Q: The target is an HTH hxlR-type domain-containing protein from Nitrososphaerota: MDDGDFVIFLRMLSKKGFLETLFHINDKKDVHYNELQKYLMKKKIVSSQASVTIILNGLTNLGLLDRFIIDGKPPRTSYSISKAGKSVLTQLSNLKKTL

The starting antibody Fv, numbered sequentially along each chain, is: VH: QVQLVQSGAEVKKPGSSVKVSCKASGGTFNFNPVSWVRQAPGQGLEWMGWIISDLGMTNYAQKFQGRVIITADESSNTAYMELNSLKSEDTAVYYCAKLVWVPPGPSPRQREVPTIIWGQGTMVTVSS VL: DIVLTQTPLSLPVSLGDQASISCRSSQSIDSSGPFQTLHWYLQKPGQSPKLLIYKASDRASGVPDRFSGSGSGTDFTLKISRVEAEDLGVYFCSQTSLSRPTTFGAGTKLELK

Backbone model:
Amino acid sequence: MDDGDFVIFLRMLSKKGFLETLFHINDKKDVHYNELQKYLMKKKIVSSQASVTIILNGLTNLGLLDRFIIDGKPPRTSYSISKAGKSVLTQLSNLKKTL
Amino acid sequence: QVQLVQSGAEVKKPGSSVKVSCKASGGTFNFNPVSWVRQAPGQGLEWMGWIISDLGMTNYAQKFQGRVIITADESSNTAYMELNSLKSEDTAVYYCAKLVWVPPGPSPRQREVPTIIWGQGTMVTVSS
Amino acid sequence: DIVLTQTPLSLPVSLGDQASISCRSSQSIDSSGPFQTLHWYLQKPGQSPKLLIYKASDRASGVPDRFSGSGSGTDFTLKISRVEAEDLGVYFCSQTSLSRPTTFGAGTKLELK
Repeated sequence: MDDGDFVIFLRMLSKKGFLETLFHINDKKDVHYNELQKYLMKKKIVSSQASVTIILNGLTNLGLLDRFIIDGKPPRTSYSISKAGKSVLTQLSNLKKTL
Repeated sequence: QVQLVQSGAEVKKPGSSVKVSCKASGGTFNFNPVSWVRQAPGQGLEWMGWIISDLGMTNYAQKFQGRVIITADESSNTAYMELNSLKSEDTAVYYCAKLVWVPPGPSPRQREVPTIIWGQGTMVTVSS
Repeated sequence: DIVLTQTPLSLPVSLGDQASISCRSSQSIDSSGPFQTLHWYLQKPGQSPKLLIYKASDRASGVPDRFSGSGSGTDFTLKISRVEAEDLGVYFCSQTSLSRPTTFGAGTKLELK
């Protein structure tokens, strides 16, 4: 990863609700969109559904989440942490211990 | 399925400006990331820039810096590319391209995979 | 900017042949990570480009398994195990990252002998 990509990665990851959402999904292993929306709004991590979608799209685009479509009427979307996402969280946890 | 529909062909005079639109329709939509690429007749692909709406960021190819403006309007699901101070060398087909996430097949639970969809292209002809 | 050099620029084939297209980059591309990627596109006459391969080796949705991508570092290859008529057109490699300009190879025209 070059330095420019790393700076953009850090900027995106530091946005409100991103890290909290990533840690929450890692703890729950597989979380549906509606459950995430309720949790994040209840905890006042976000104030709107649009903010939930922005966070989930951002984390997915960074490769930190896997997004799943689940059959149903209507179809549902769920998220789990990716292999890269687990690695990032492990390194962030180690960094927090150092600081 | 998300599809990108671009505005129609334009004929422009040198020194003028063009603004090409790219509207996303169908499926789950967002504008990030959206790229603009052009192709002169008989030539290869040339990247002009992208926008990442979630970050409020744009990035322009050095060749177009100062002449290109890329914007997005999330309420209308539309991205725009404006190219100013047009020259005959700017005659090309202009494409928008967008990262989207799709299921790879018909299974009951599927991990979505990324793909890139392209608009149909907009011919811009710059002539005296 | 990362320069991508494709070879050959023209590849005449018969239907059913194997085809192999090379893309060499001026700088190393770490396609194993989530952020810098090497893509392959096909552009058929009169059409927009279509994504075939992302992350050097992953097939895009709906792409037949006769297409395969490989490579790492500076050297990347697209292979077609048995060319079909629908595969004719111009193939481009491309690289992108979060911060760097996207660049394209000059293209390889796959055409009938």

A: All structures and binding effects here are computed estimates, untested by experiment.

Q: The first edit is heavy D54G, in CDR-H2, where the aspartate's backbone hydrogen-bonds to target K15. Is this design predicted to be the better binder?

A: Yes, predicted better, and it becomes the template for further edits. Glycine keeps that bond, while heavy T28, W50 and L55 gain contacts with target N57, I8 and R11, respectively. Removing the side chain may let the loops settle closer.

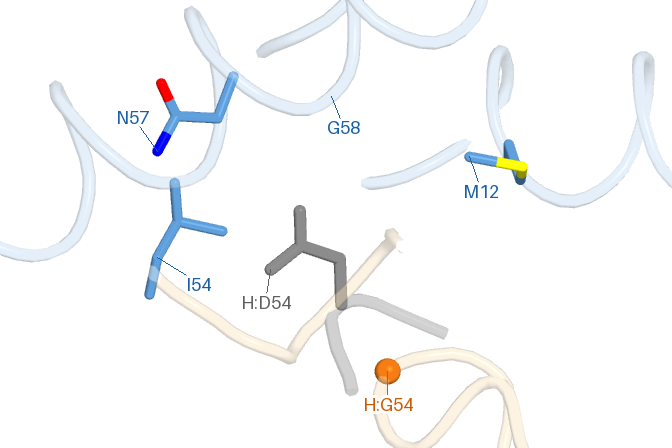
Heavy D54G near target M12, I54, N57 and G58, with the old side chain gray, the new residue orange and the target blue. Throughout, dashed lines are the polar contacts of just the one model drawn; a bond that most other predictions lack is treated as absent in the text.

Q: Heavy T28 hydrogen-bonds to target N57, light S99 to target D2 and D5, and light R100 forms a salt bridge with that D2. What is the expected outcome of heavy T28H/light S99H/light R100H?

A: Probably diminished binding. The heavy histidine loses N57, light H99 keeps only a backbone bond and packing, and light H100 trades the salt bridge for a hydrogen bond. Bulky, mostly uncharged histidine may suit the target's acidic N-terminus poorly.

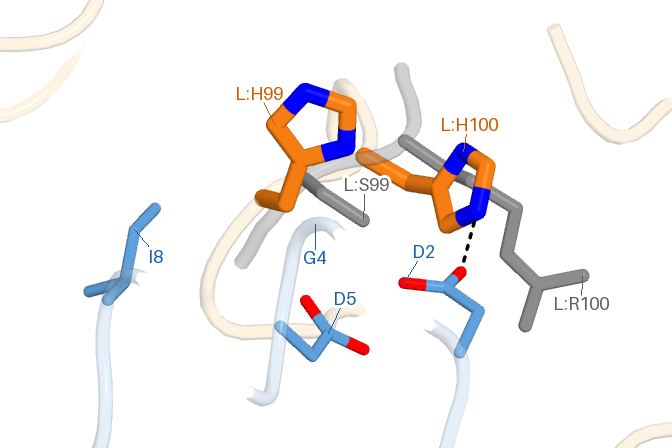
Light S99H/R100H beside target D2, G4, D5 and I8.

Q: Heavy M57 touches target I8 and R11; heavy R109 pairs with target D30 and lies against F68 and I70; light F35 covers target M1, D5, F9 and L62. Should heavy M57L/heavy R109K/light F35L be considered a gain-of-binding design?

A: No, it is predicted to lose binding. Lysine preserves arginine's contacts, but heavy L57 only grazes its partners and light L35 keeps just M1 and F9. Thinner packing is a plausible cause.

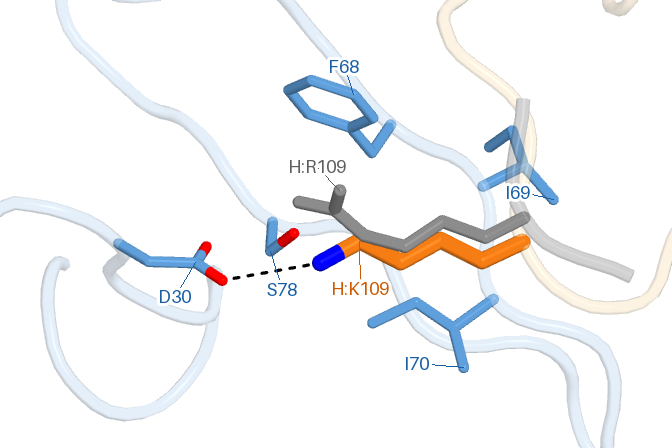
Heavy R109K beside target D30, F68 and I70.

Q: Light F35V/S97K/S99K replaces that phenylalanine and two CDR-L3 serines that hydrogen-bond to target D5. Does predicted binding improve on the template?

A: No, predicted binding declines sharply. Light K97 pairs with target D2, but light K99 leaves the acidic patch and valine misses target F9 and L62. Close fit seems to matter more here than added positive charge.

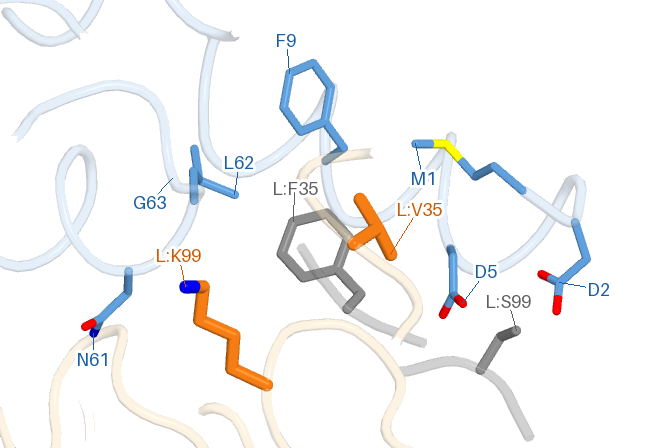
Light F35V/S99K with target M1, D2, D5, F9, N61 and L62.

Q: Light P34, in CDR-L1, only brushes target M1 and L62. Verdict on light P34L?

A: Predicted neutral, so the template stays. Leucine rests against M1, a contact at the chain's tip that probably adds little.

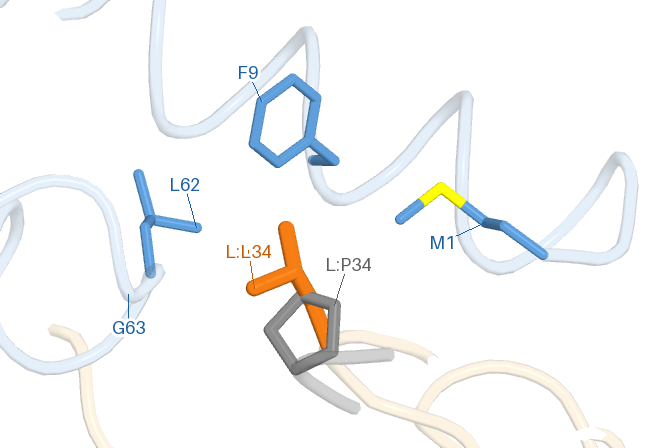
Light P34L near target M1, F9, L62 and G63.

Q: Heavy L55 touches target R11 and M12. Is heavy L55I/heavy R109S/light S99T, which also replaces partners of target D30, D2 and D5, predicted to bind better?

A: No, predicted far worse. Isoleucine loses a backbone bond to R11, serine makes no lasting contact, and threonine holds D5 but loses D2. Losses at separate patches probably add up.

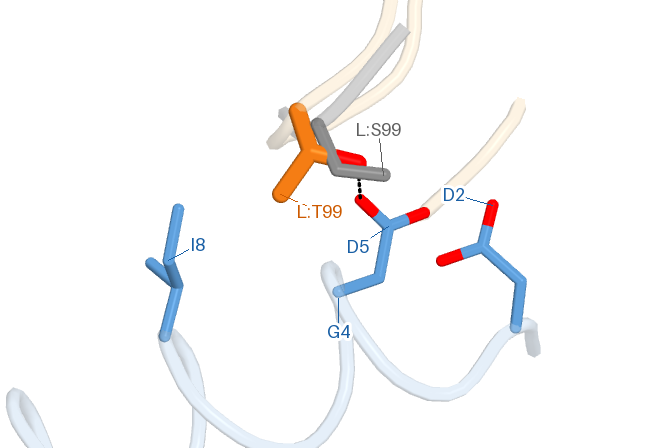
Light S99T beside target D2, G4, D5 and I8.

Q: Heavy Q110, in CDR-H3, bonds backbone to backbone with I69 in a target strand. What is the expected outcome of heavy Q110R?

A: Probably unchanged binding, and the edit is dropped. Arginine keeps the bond, leans on I69 and adds a salt bridge to target D71. The cost of taking those charges from water may cancel the benefit.

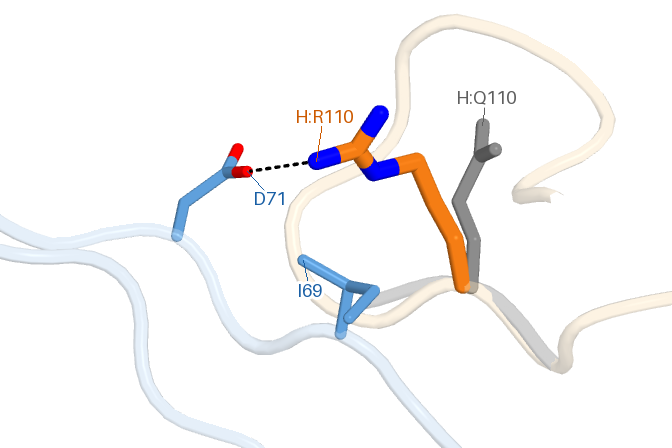
Heavy Q110R beside target I69 and D71.

Q: Heavy P108 shares a backbone hydrogen bond with target D71. Should heavy P108F count as a gain?

A: No, predicted binding is neutral, so proline stays. The bond survives and the ring meets target I70 and D71, suggesting that extra packing here offers little.

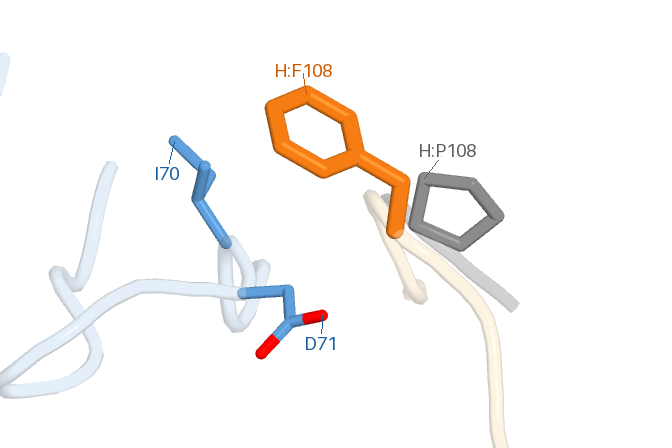
Heavy P108F beside target I70 and D71.

Q: Heavy N32 hydrogen-bonds to target N61, heavy S107 has no stable partner, and light P34 skims target M1 and L62. Does heavy N32S/heavy S107G/light P34L improve on the template?

A: Yes, predicted binding improves, and all three edits enter the template. Serine only grazes N61, glycine brushes target D71, and leucine meets M1. These contacts do not explain the gain.

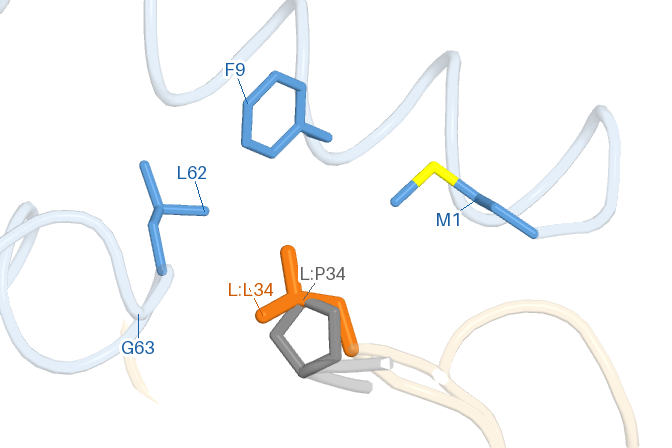
Light P34L near target M1, F9, L62 and G63.

Q: Heavy L55V/heavy R109D/light F35G changes residues touching target R11 and M12, D30 and F68, and F9 and L62, respectively. Verdict?

A: Predicted strongly detrimental. Valine reaches only target K15, aspartate loses D30 and F68 while keeping I70, and glycine makes little contact. Lost hydrophobic packing and an acid near D30 may both contribute.

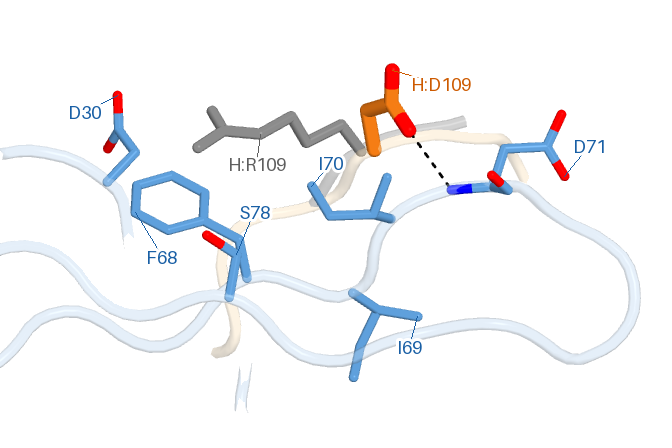
Heavy R109D with target D30, F68, I70 and D71.

Q: Light L34 rests against target M1. Is the reversion, light L34P, predicted to bind better?

A: No, predicted comparable, so leucine stays. Proline reaches M1 too. The earlier gain therefore probably comes from heavy N32S, heavy S107G or both.

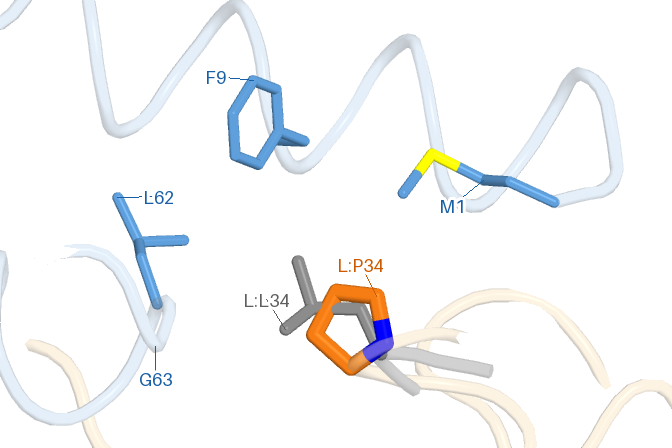
Light L34P near target M1, F9, L62 and G63.

Q: Heavy L55 contacts target R11, M12 and K15, heavy L99 grazes target N61, and heavy R109 pairs with target D30. What is expected of heavy L55F/L99N/R109A?

A: Probably diminished binding. Phenylalanine reaches target F18 and L62 but leaves R11, asparagine has no steady partner, and alanine gives up the salt bridge and most packing. The ring's new contacts apparently cannot offset the losses.

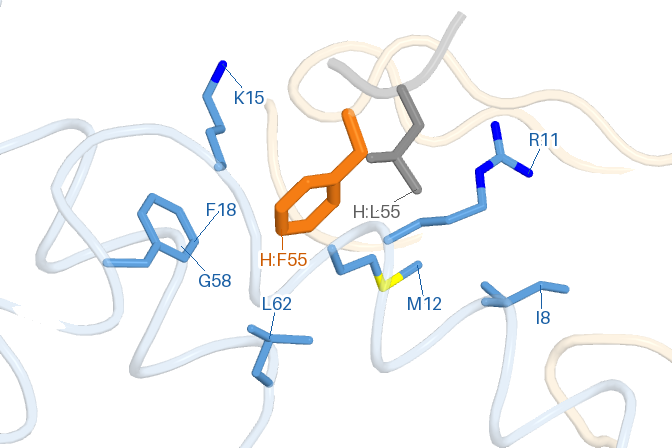
Heavy L55F among target R11, M12, K15, F18 and L62.

Q: Heavy E112 holds target R67 through a backbone hydrogen bond and a salt bridge, and also touches I69. Should heavy E112P count as a gain?

A: No, it is predicted to lose binding. Proline still touches both residues, but the bond and bridge disappear. Its lack of an amide hydrogen and a charge likely explains the result.

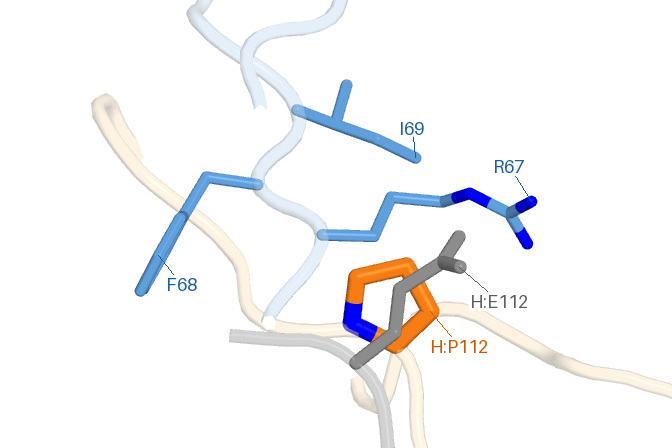
Heavy E112P beside target R67, F68 and I69.

Q: Heavy W50 lies against target I8, and heavy G107 brushes target D71. Does heavy W50F/G107K/E112W, again replacing that glutamate, improve on the template?

A: No, predicted binding declines. Neither phenylalanine nor lysine holds a contact. The new tryptophan keeps the backbone bond to target R67 without the salt bridge, so the missing charge and lost I8 packing may both matter.

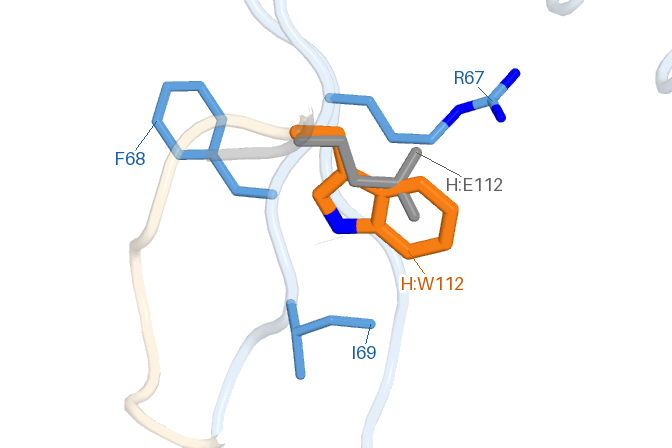
Heavy E112W beside target R67, F68 and I69.

Q: Heavy G54 and Q110 make backbone bonds to target K15 and I69, while heavy W101 touches target T60 and hydrogen-bonds to N61. Verdict on heavy G54S/W101E/Q110R?

A: Predicted strongly detrimental. Serine loses the K15 bond, glutamate loses the N61 bond, and arginine again pairs with target D71. Since heavy Q110R alone looks neutral on the earlier template, the other two are likelier causes.

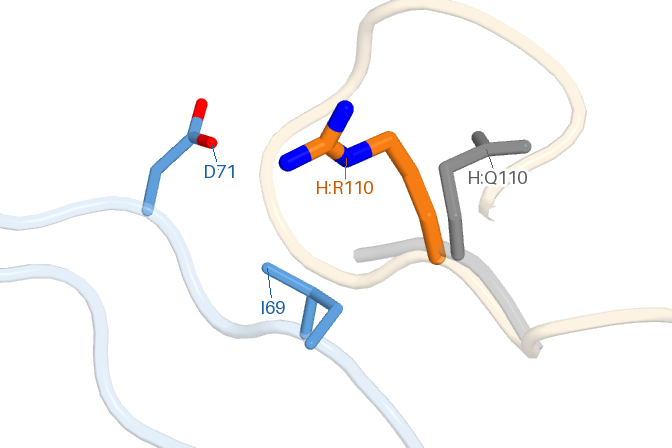
Heavy Q110R beside target I69 and D71.

Q: Is heavy W101Q alone, at that same contact with target T60 and N61, predicted to bind better?

A: No, predicted comparable, so tryptophan stays. Glutamine keeps both the packing and the hydrogen bond, suggesting that the large ring is dispensable.

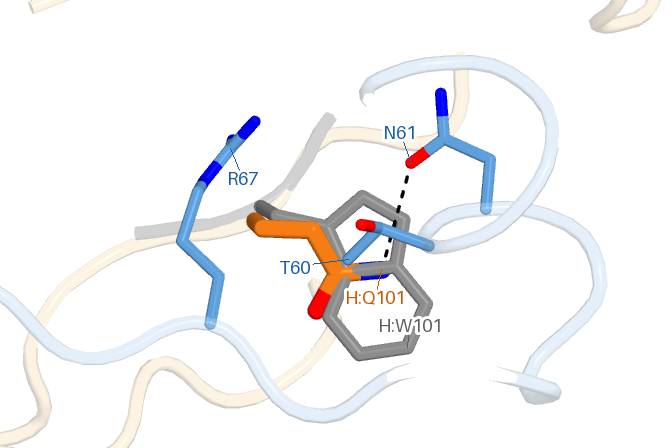
Heavy W101Q beside target T60, N61 and R67.

Q: Heavy G54A/heavy E112V/light F35L changes partners of target K15, R67 and the F9 patch. What is the expected outcome?

A: Probably diminished binding. Alanine loses the K15 bond, valine keeps the R67 backbone bond without the salt bridge, and leucine retains target M1, F9 and L62 but not D5. The contacts gained with heavy D54G also vanish, hinting that even a methyl group crowds that position.

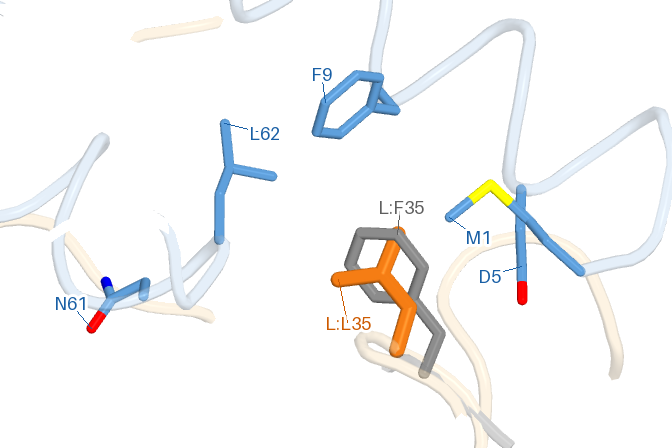
Light F35L among target M1, D5, F9, N61 and L62.

Q: Light L34 touches target M1. Should light L34I count as a gain?

A: No, predicted binding is neutral, and the template stays. Isoleucine makes no persistent contact, which again suggests that touching M1 from here matters little.

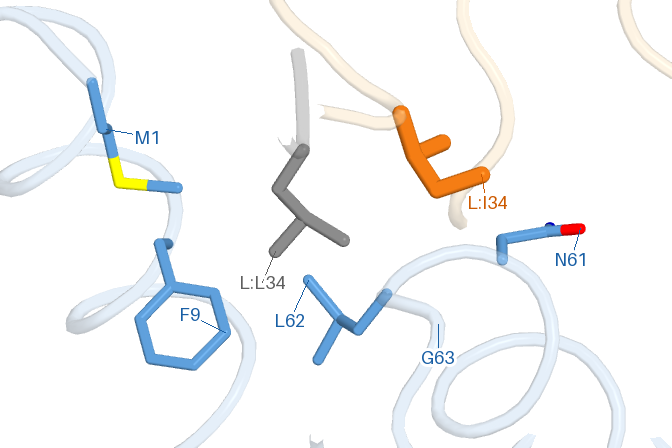
Light L34I near target M1, F9, L62 and G63.

Q: Which design is best overall?

A: The one carrying heavy N32S/D54G/S107G and light P34L, predicted to bind far better than the start, with a confidently modelled interface: VH: QVQLVQSGAEVKKPGSSVKVSCKASGGTFNFSPVSWVRQAPGQGLEWMGWIISGLGMTNYAQKFQGRVIITADESSNTAYMELNSLKSEDTAVYYCAKLVWVPPGPGPRQREVPTIIWGQGTMVTVSS VL: DIVLTQTPLSLPVSLGDQASISCRSSQSIDSSGLFQTLHWYLQKPGQSPKLLIYKASDRASGVPDRFSGSGSGTDFTLKISRVEAEDLGVYFCSQTSLSRPTTFGAGTKLELK

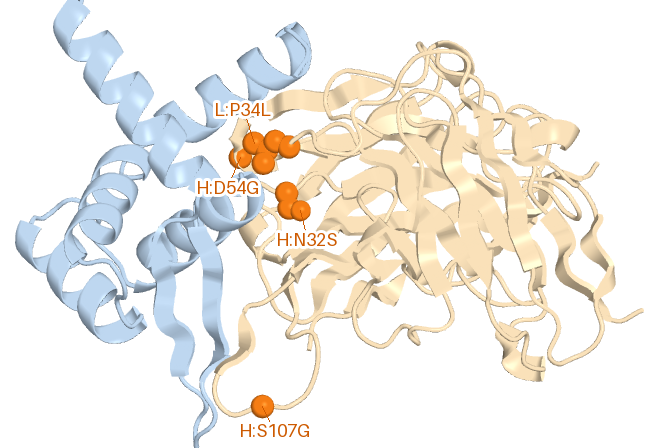
The final complex, target pale blue and binder pale orange, with side chains that differ from the start as orange spheres.

Q: What does this target want from a binder?

A: Along the target's strand, the predictions favor backbone pairing of heavy 108, 110 and 112 with D71, I69 and R67. Complementary charges accompany it: heavy R109 for target D30, and heavy E112 for target R67.

On the target's helices, they favor large hydrophobic side chains: heavy W50, L55 and M57 around target I8, R11 and M12, and light F35 over target F9 and L62. The acidic target residues D2 and D5 suit small hydrogen-bonding serines at light 97 and 99, backed by light R100.

Glycine at heavy 54 is the only predicted gain isolated to one edit; heavy S32 and G107 are best kept together. Heavy 101 accepts tryptophan or glutamine, both able to donate a hydrogen bond to target N61, and light 34 and heavy 108 and 110 tolerate the replacements tried alone.

The predictions argue against proline at heavy 112. They also disfavor side chains at heavy 54, losing the charge at heavy 109 or 112, shrinking light F35 and crowding the light serines, though that evidence comes mostly from combined edits.